# A minibinder for an Erwiniaceae DUF551 domain-containing protein

Target, a DUF551 domain-containing protein from Erwiniaceae: MLKSFKWVEVGGDIPSDVLSTAYETGAGRVICAVCEVDEALQGVGFPRLVWAYLDMDYNGMICRNTGQDISQYVVRWLPVDGAA

Starting minibinder: MSEEDKEKLKKILKEAAKEMKKILDKYEVDSEEFNEGLEKIVEKRKDEIIRILKKNGIPIPESNENLAKIVMAAYHADEMGGDLLEFFQ

In silico complex, binder last:
Amino acid sequence: MLKSFKWVEVGGDIPSDVLSTAYETGAGRVICAVCEVDEALQGVGFPRLVWAYLDMDYNGMICRNTGQDISQYVVRWLPVDGAA
Amino acid sequence: MSEEDKEKLKKILKEAAKEMKKILDKYEVDSEEFNEGLEKIVEKRKDEIIRILKKNGIPIPESNENLAKIVMAAYHADEMGGDLLEFFQ
């Protein structure tokens, strides 16, 4: 039974167990994530849940499909294991 | 993965994504109702997904939570016209 996920709230510290999911890519160190996004981003055609990565060098949430920095629209995000 | 197995898995994930859209239309993300709906989406399809992944030597998601995250990623891919199988590649 799924009871609750450990969503990371924007504006708070990233928990250490979430930081441990970071991995190296050719583009740098990232955390793969599913983001809930606000209505402003949905209003331009994005779905309410967006598959993204946190670029830890740039410190921004990047949409995997478009390459767009969506950080300002993220409400909360959920780290996703096994992206590599 | 064979083209036949890719198409089967894409179909399963596309159907899961459409059901995901319905629960997102009704419930807040991470609400009890959202999480129960997501669990039903996963449980309905779990055995077939695992069977296809095992057949093709692809690592099996460790939990219903991990499968649920894959369904959330598939929802994004379906809505954006992306690759439904990207998570497994």

All structures and binding effects described here were computed, not measured.

## The contact at target Pro47 and the binder's surrounding surface

The first variant, P59K, was predicted to leave binding about the same. Neither proline nor lysine at this binder loop position made steady contact with the target, so the added charge had no evident partner. The starting design remained the parent, the best design so far and the basis for the next variant.

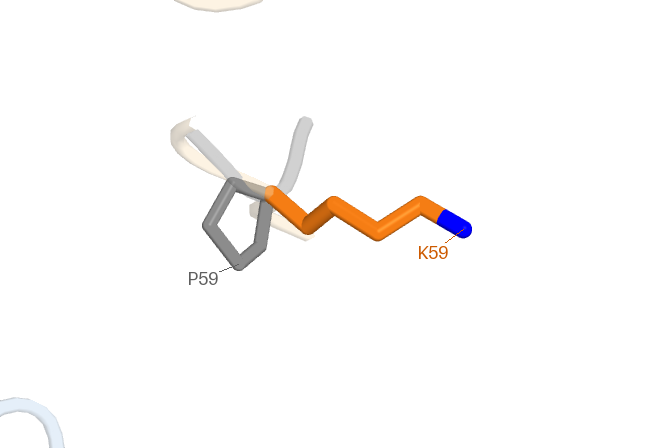
P59K, with no target residue near enough to draw; close-ups show old side chains in gray, new ones in orange and target residues in blue. Only one of the repeated predictions is pictured each time, with dashes for its possible hydrogen bonds; a bond that most other predictions lack is treated as absent in the text.

Pairing P59K with E79M also had little predicted effect on binding. Lys59 again stayed clear of the target, while Met79 in binder helix 3 lay against target Pro47, as the glutamate had. This contact apparently did not need a negative charge. Neither change was kept.

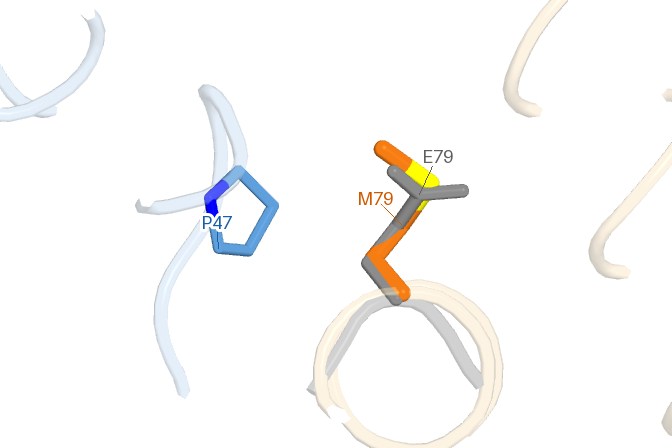
E79M beside target Pro47.

L38H with K69V was predicted to weaken binding. In the parent, Leu38 in helix 2 rested on target Leu2 and Phe5. Lys69 in helix 3 lay along target Phe5, Leu78 and Val80 and hydrogen-bonded to the backbone of target Pro79. The variant could not be placed reliably on the target. Histidine is more polar than leucine, and valine lacks lysine's reach and amino group, so either change could have been responsible.

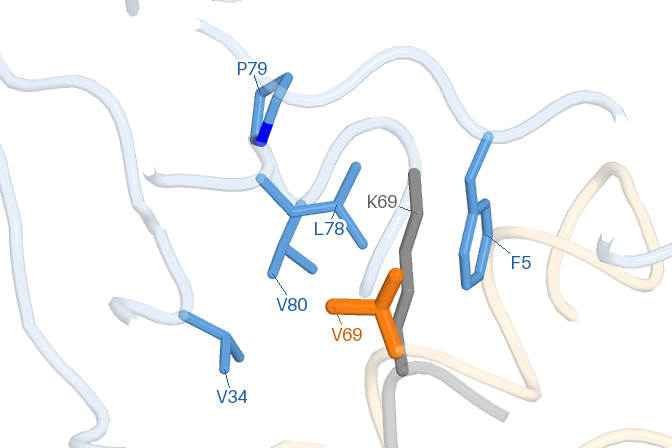
K69V among target Phe5, Val34, Leu78, Pro79 and Val80.

For Y75L with E79Y, both in helix 3, the prediction was weaker binding. Tyr75 had covered target Pro47 and Leu49, whereas Leu75 made no lasting contact. Tyr79 kept the contact with target Pro47 and reached target Phe46, but binder Val29 and Asp30 lost hydrogen bonds to the target. Losing the ring at position 75 was a plausible cause, though it was not tested alone.

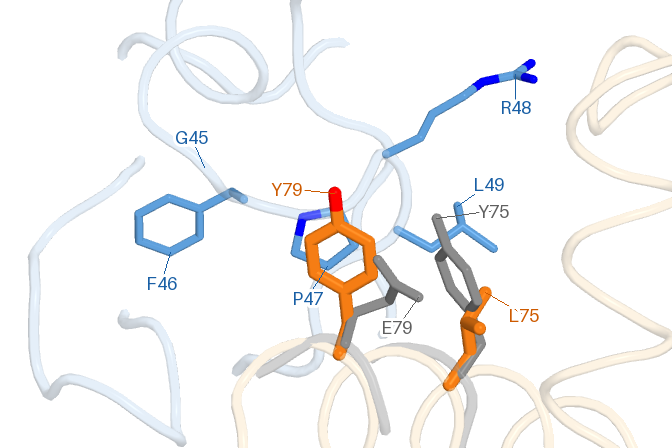
Y75L and E79Y near target Phe46, Pro47, Arg48 and Leu49.

## Target Trp7, Arg48 and the N-terminus

L24Y together with V29Y was predicted to weaken binding greatly. Leu24 in helix 1 had touched target Arg48 and Leu49, with a backbone hydrogen bond to Arg48. Val29, in the following loop, had nestled against target Trp7, Glu36 and Arg76, its backbone bonding to Arg76. No dependable bound arrangement emerged, and the larger rings may have crowded this region.

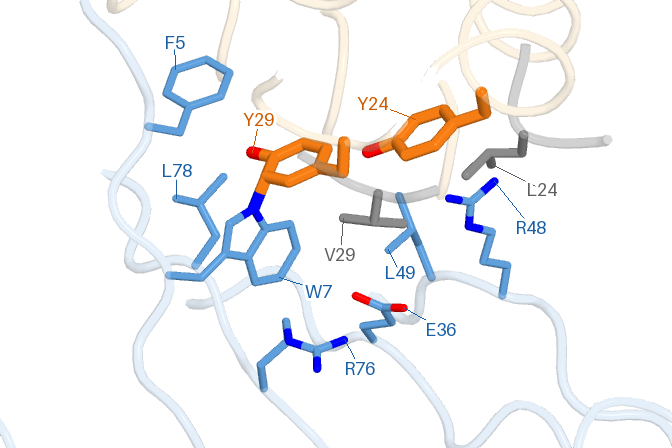
L24Y and V29Y with target Trp7, Glu36, Arg48, Leu49 and Arg76.

The combination of V29P, E39R and E86S was expected to weaken binding, and its position on the target was uncertain. Proline could have distorted the loop at position 29. Glu39 in helix 2 had hydrogen-bonded to the backbone of target Met1 and Leu2, a role that arginine's opposite charge might not suit. Glu86, in the binder's final loop, had touched target Trp51 and formed a salt bridge with target Arg64. These effects could not be separated.

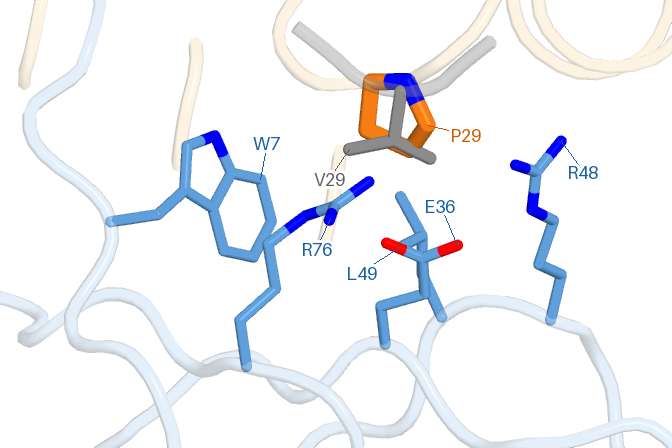
V29P near target Trp7, Glu36, Arg48, Leu49 and Arg76.

A large predicted weakening of binding followed V29Y, N35Y and M80Y. In the parent, Asn35 in helix 2 touched target Phe5 and bonded to the backbone of target Lys3, while Met80 in helix 3 lay on target Phe46 and Pro47. The variant's placement was too uncertain to assign new contacts. Both variants containing Tyr29 had now fared poorly, although each carried other bulky changes.

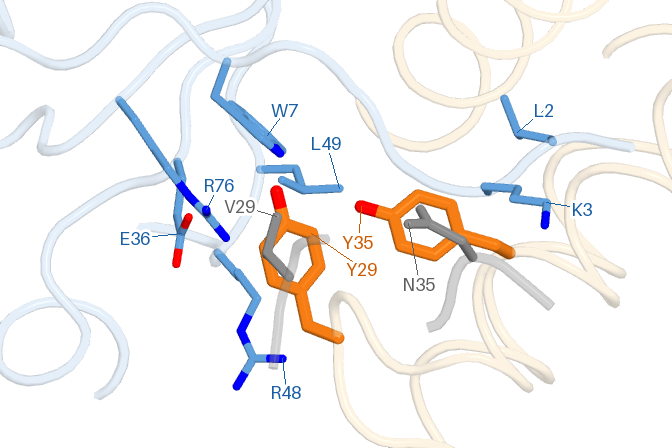
V29Y and N35Y with target Leu2, Lys3, Trp7, Glu36 and Arg76.

L38I with E79N left predicted binding essentially unchanged. Ile38 only grazed target Leu2 and Phe5, where leucine had sat snugly, and Asn79 preserved the contact with target Pro47. Elsewhere, binder His76 gained a hydrogen bond to target Asn65, while binder Val29 lost its bond to target Arg76. Position 79 again appeared tolerant, but the parent was retained.

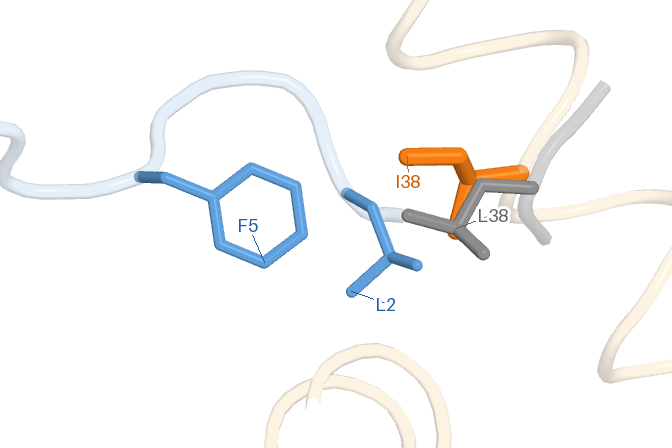
L38I next to target Leu2 and Phe5.

L24Y combined with F87L was predicted to neither strengthen nor weaken binding appreciably. Tyr24 kept leucine's contacts with target Arg48 and Leu49 and added a hydrogen bond to the Arg48 backbone. In the final loop, Leu87 still touched target Trp51 but no longer reached target Val80. Since tyrosine could be accommodated at position 24, V29Y became the likelier cause of the earlier loss with L24Y and V29Y.

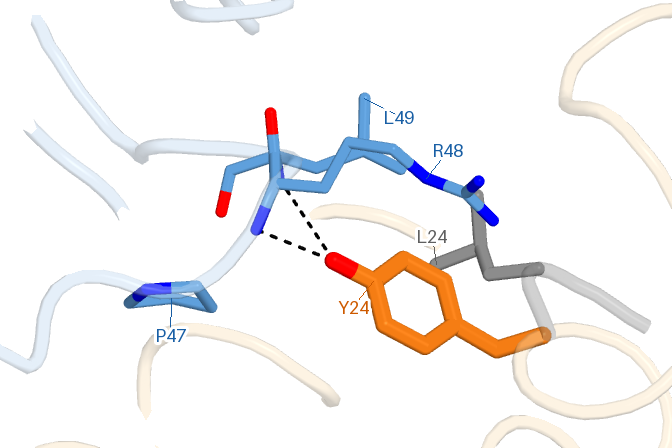
L24Y beside target Pro47, Arg48 and Leu49.

V29F plus L38F was predicted to weaken binding. The changes put aromatic rings where Val29 had met target Trp7 and Leu38 had met target Leu2 and Phe5, and no reliable complex resulted. Every replacement of Val29 had accompanied a loss, suggesting a close-fitting site, though none was tried by itself. The starting design was still the parent.

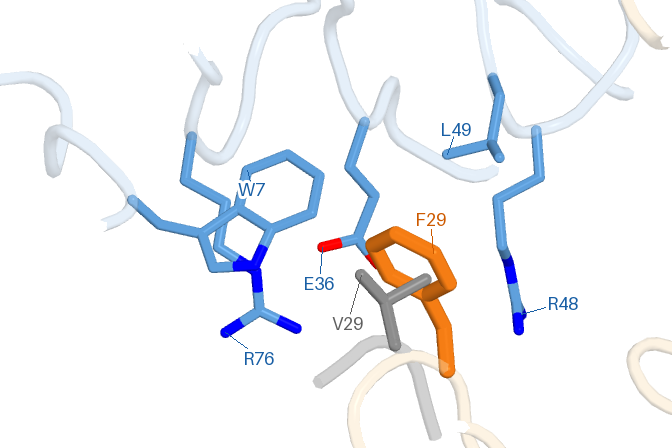
V29F among target Trp7, Glu36, Arg48, Leu49 and Arg76.

## The face around target Trp51 and Val80

A73I, in helix 3, was predicted to strengthen binding greatly. Like alanine, isoleucine touched target Trp51, but its larger nonpolar side chain also lay near target Val34 and Val80. It probably filled hydrophobic space that a methyl group had left open. The gain came even though binder Val29 lost its bond to target Arg76 and binder Phe87 lost contact with target Val80. This variant became the parent.

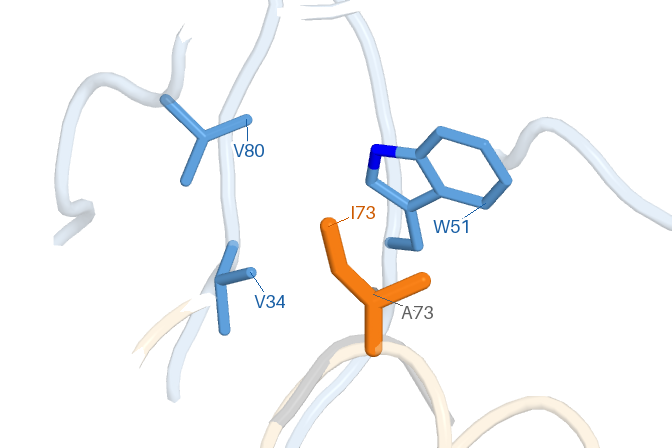
A73I with target Val34, Trp51 and Val80.

On that parent, E32D with P59K made no clear difference to predicted binding. Position 32 in helix 2 and position 59 in the loop had no steady target contact before or after. Binder Phe87 regained its contact with target Val80, but the changes were not carried forward.

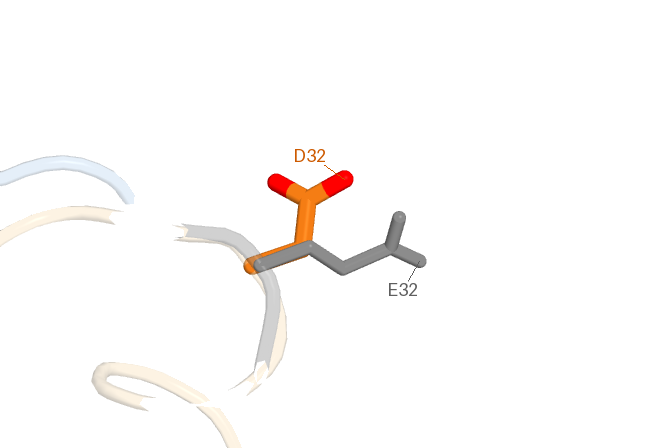
E32D, with no target residue close enough to be shown.

R45H, P61K and E86A together were predicted to strengthen binding. Position 45 in helix 2 stayed out of contact. Lys61 formed a salt bridge with target Asp81, where the loop's proline had offered no contact, and Ala86 touched target Trp51 as the glutamate had. Binder Glu28 also left the like-charged target Glu36, giving up its salt bridge to target Arg48. The new charge pair at position 61 may have helped, but no change was isolated. All three entered the parent.

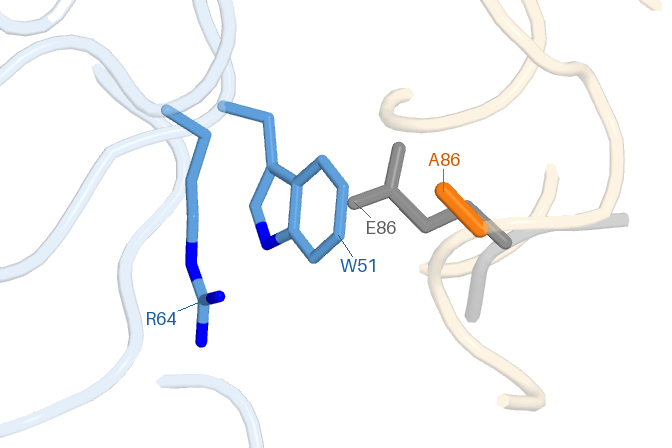
E86A near target Trp51 and Arg64.

Binding was predicted to weaken with K69F and F87Y. Phe69 lay against target Phe5, Leu78 and Val80 but could not make lysine's hydrogen bond to the backbone of target Pro79. Tyr87 kept target Trp51 while losing target Val80 and Ala83, and binder Val29 and Asp30 lost hydrogen bonds. Both replacements tried for Lys69 removed its amino group, hinting that nonpolar contact alone was insufficient there.

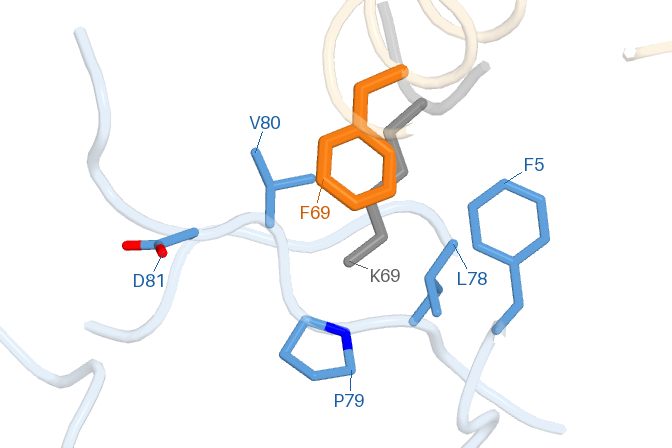
K69F beside target Phe5, Leu78, Pro79, Val80 and Asp81.

## Target Leu49, Asn65 and Phe5

The variant carrying L24F, G82F and F88D was predicted to weaken binding sharply. Phe24 still touched target Arg48 and Leu49 but lost the backbone hydrogen bond that both leucine and tyrosine had made. In the final loop, Phe82 pressed on target Asn65, which glycine had only brushed, and Asp88 lost phenylalanine's light contact with target Ala83. Binder Ile73 also came away from target Val34 and Val80, so the changes may have unsettled helix 3.

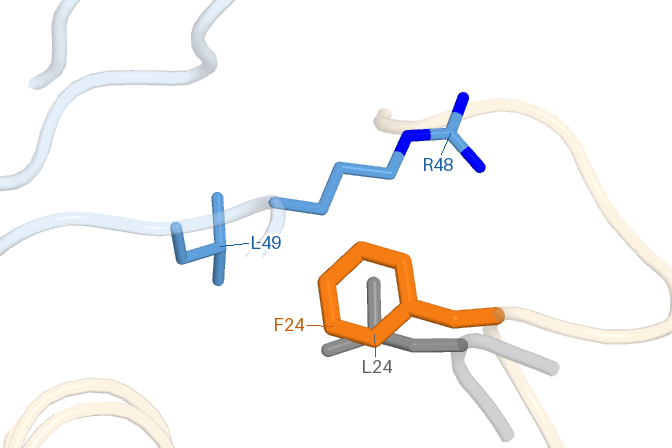
L24F next to target Arg48 and Leu49.

M72V with A77N, both in helix 3, was predicted to strengthen binding. Val72 retained target Val34 and Leu49 but gave up methionine's contacts with target Phe5 and Leu78. Asn77 reached target Trp51, which alanine had not, and binder Val29 and Phe34 settled against target Leu49. The shorter side chain at position 72 may have allowed a closer fit, although the credit belonged to the pair. This variant became the parent.

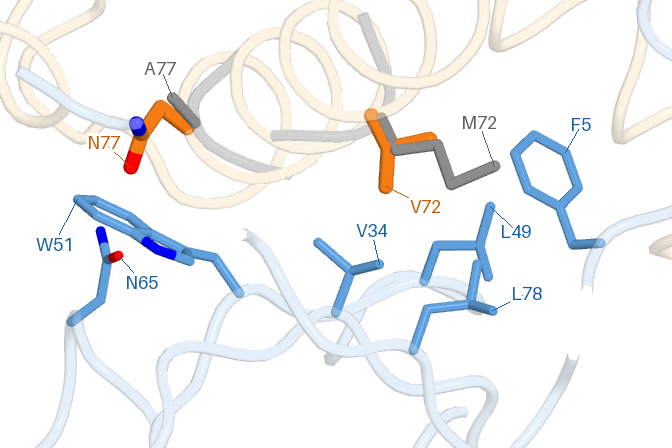
M72V and A77N with target Phe5, Val34, Leu49, Trp51, Asn65 and Leu78.

E65Q with N66Q, early in helix 3, was predicted to weaken binding greatly. Gln65 kept glutamate's contact with target Phe5, added target Leu2 and bonded to the backbone of target Lys3. Gln66, like asparagine, only skimmed target Asp81. These local contacts did not explain the loss. Farther away, binder Val29 and Asp30 lost hydrogen bonds to target Arg76, Phe5 and Trp7, and binder Glu28 returned near target Glu36. New salt bridges to target Arg48 and Arg76 apparently did not compensate, and the parent was kept.

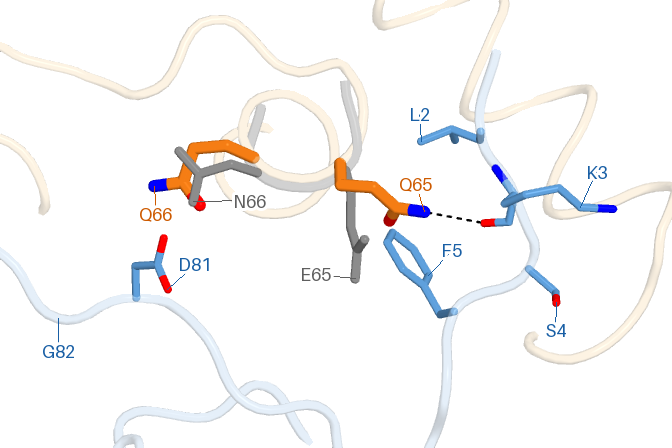
E65Q and N66Q near target Leu2, Lys3, Phe5 and Asp81.

## The complete interface

The best design carried R45H, P61K, M72V, A73I, A77N and E86A. It was predicted to bind far more strongly than the starting design, with a confidently modelled interface.

Final minibinder: MSEEDKEKLKKILKEAAKEMKKILDKYEVDSEEFNEGLEKIVEKHKDEIIRILKKNGIPIKESNENLAKIVVIAYHNDEMGGDLLAFFQ

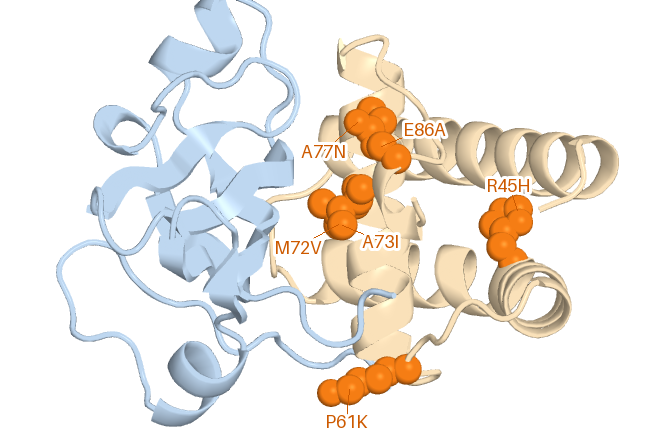
The final complex, with the target in pale blue, the binder in pale orange and side chains differing from the start as orange spheres.

The predictions favored a binder whose helix 3 fitted closely against the target's hydrophobic strands. The clearest preference was for isoleucine over alanine at binder position 73, against target Val34, Trp51 and Val80. Val72 and Asn77 were favored as a pair, and Lys61, opposite target Asp81, as part of a group with His45 and Ala86.

Around that core, the predictions supported keeping binder Lys69 for its length and its bond to target Pro79, Tyr75 as a ring over target Pro47 and Leu49, and His76 against target Trp51. They also favored a compact Val29 and a hydrogen-bonding Asp30 beside target Trp7, with an aliphatic residue at position 38 and Glu39 at the target's N-terminus. Binder positions 32, 59 and 79 tolerated some substitution without predicted benefit.

The changes to avoid, all judged in combinations, included aromatics or proline at binder position 29, nonpolar replacements for Lys69, glutamines at both 65 and 66, and the grouping of Phe24, Phe82 and Asp88. Added bulk or an extra local contact did not assure stronger predicted binding, particularly when the loop at Val29 and Asp30 lost its side-chain and backbone hydrogen bonds together.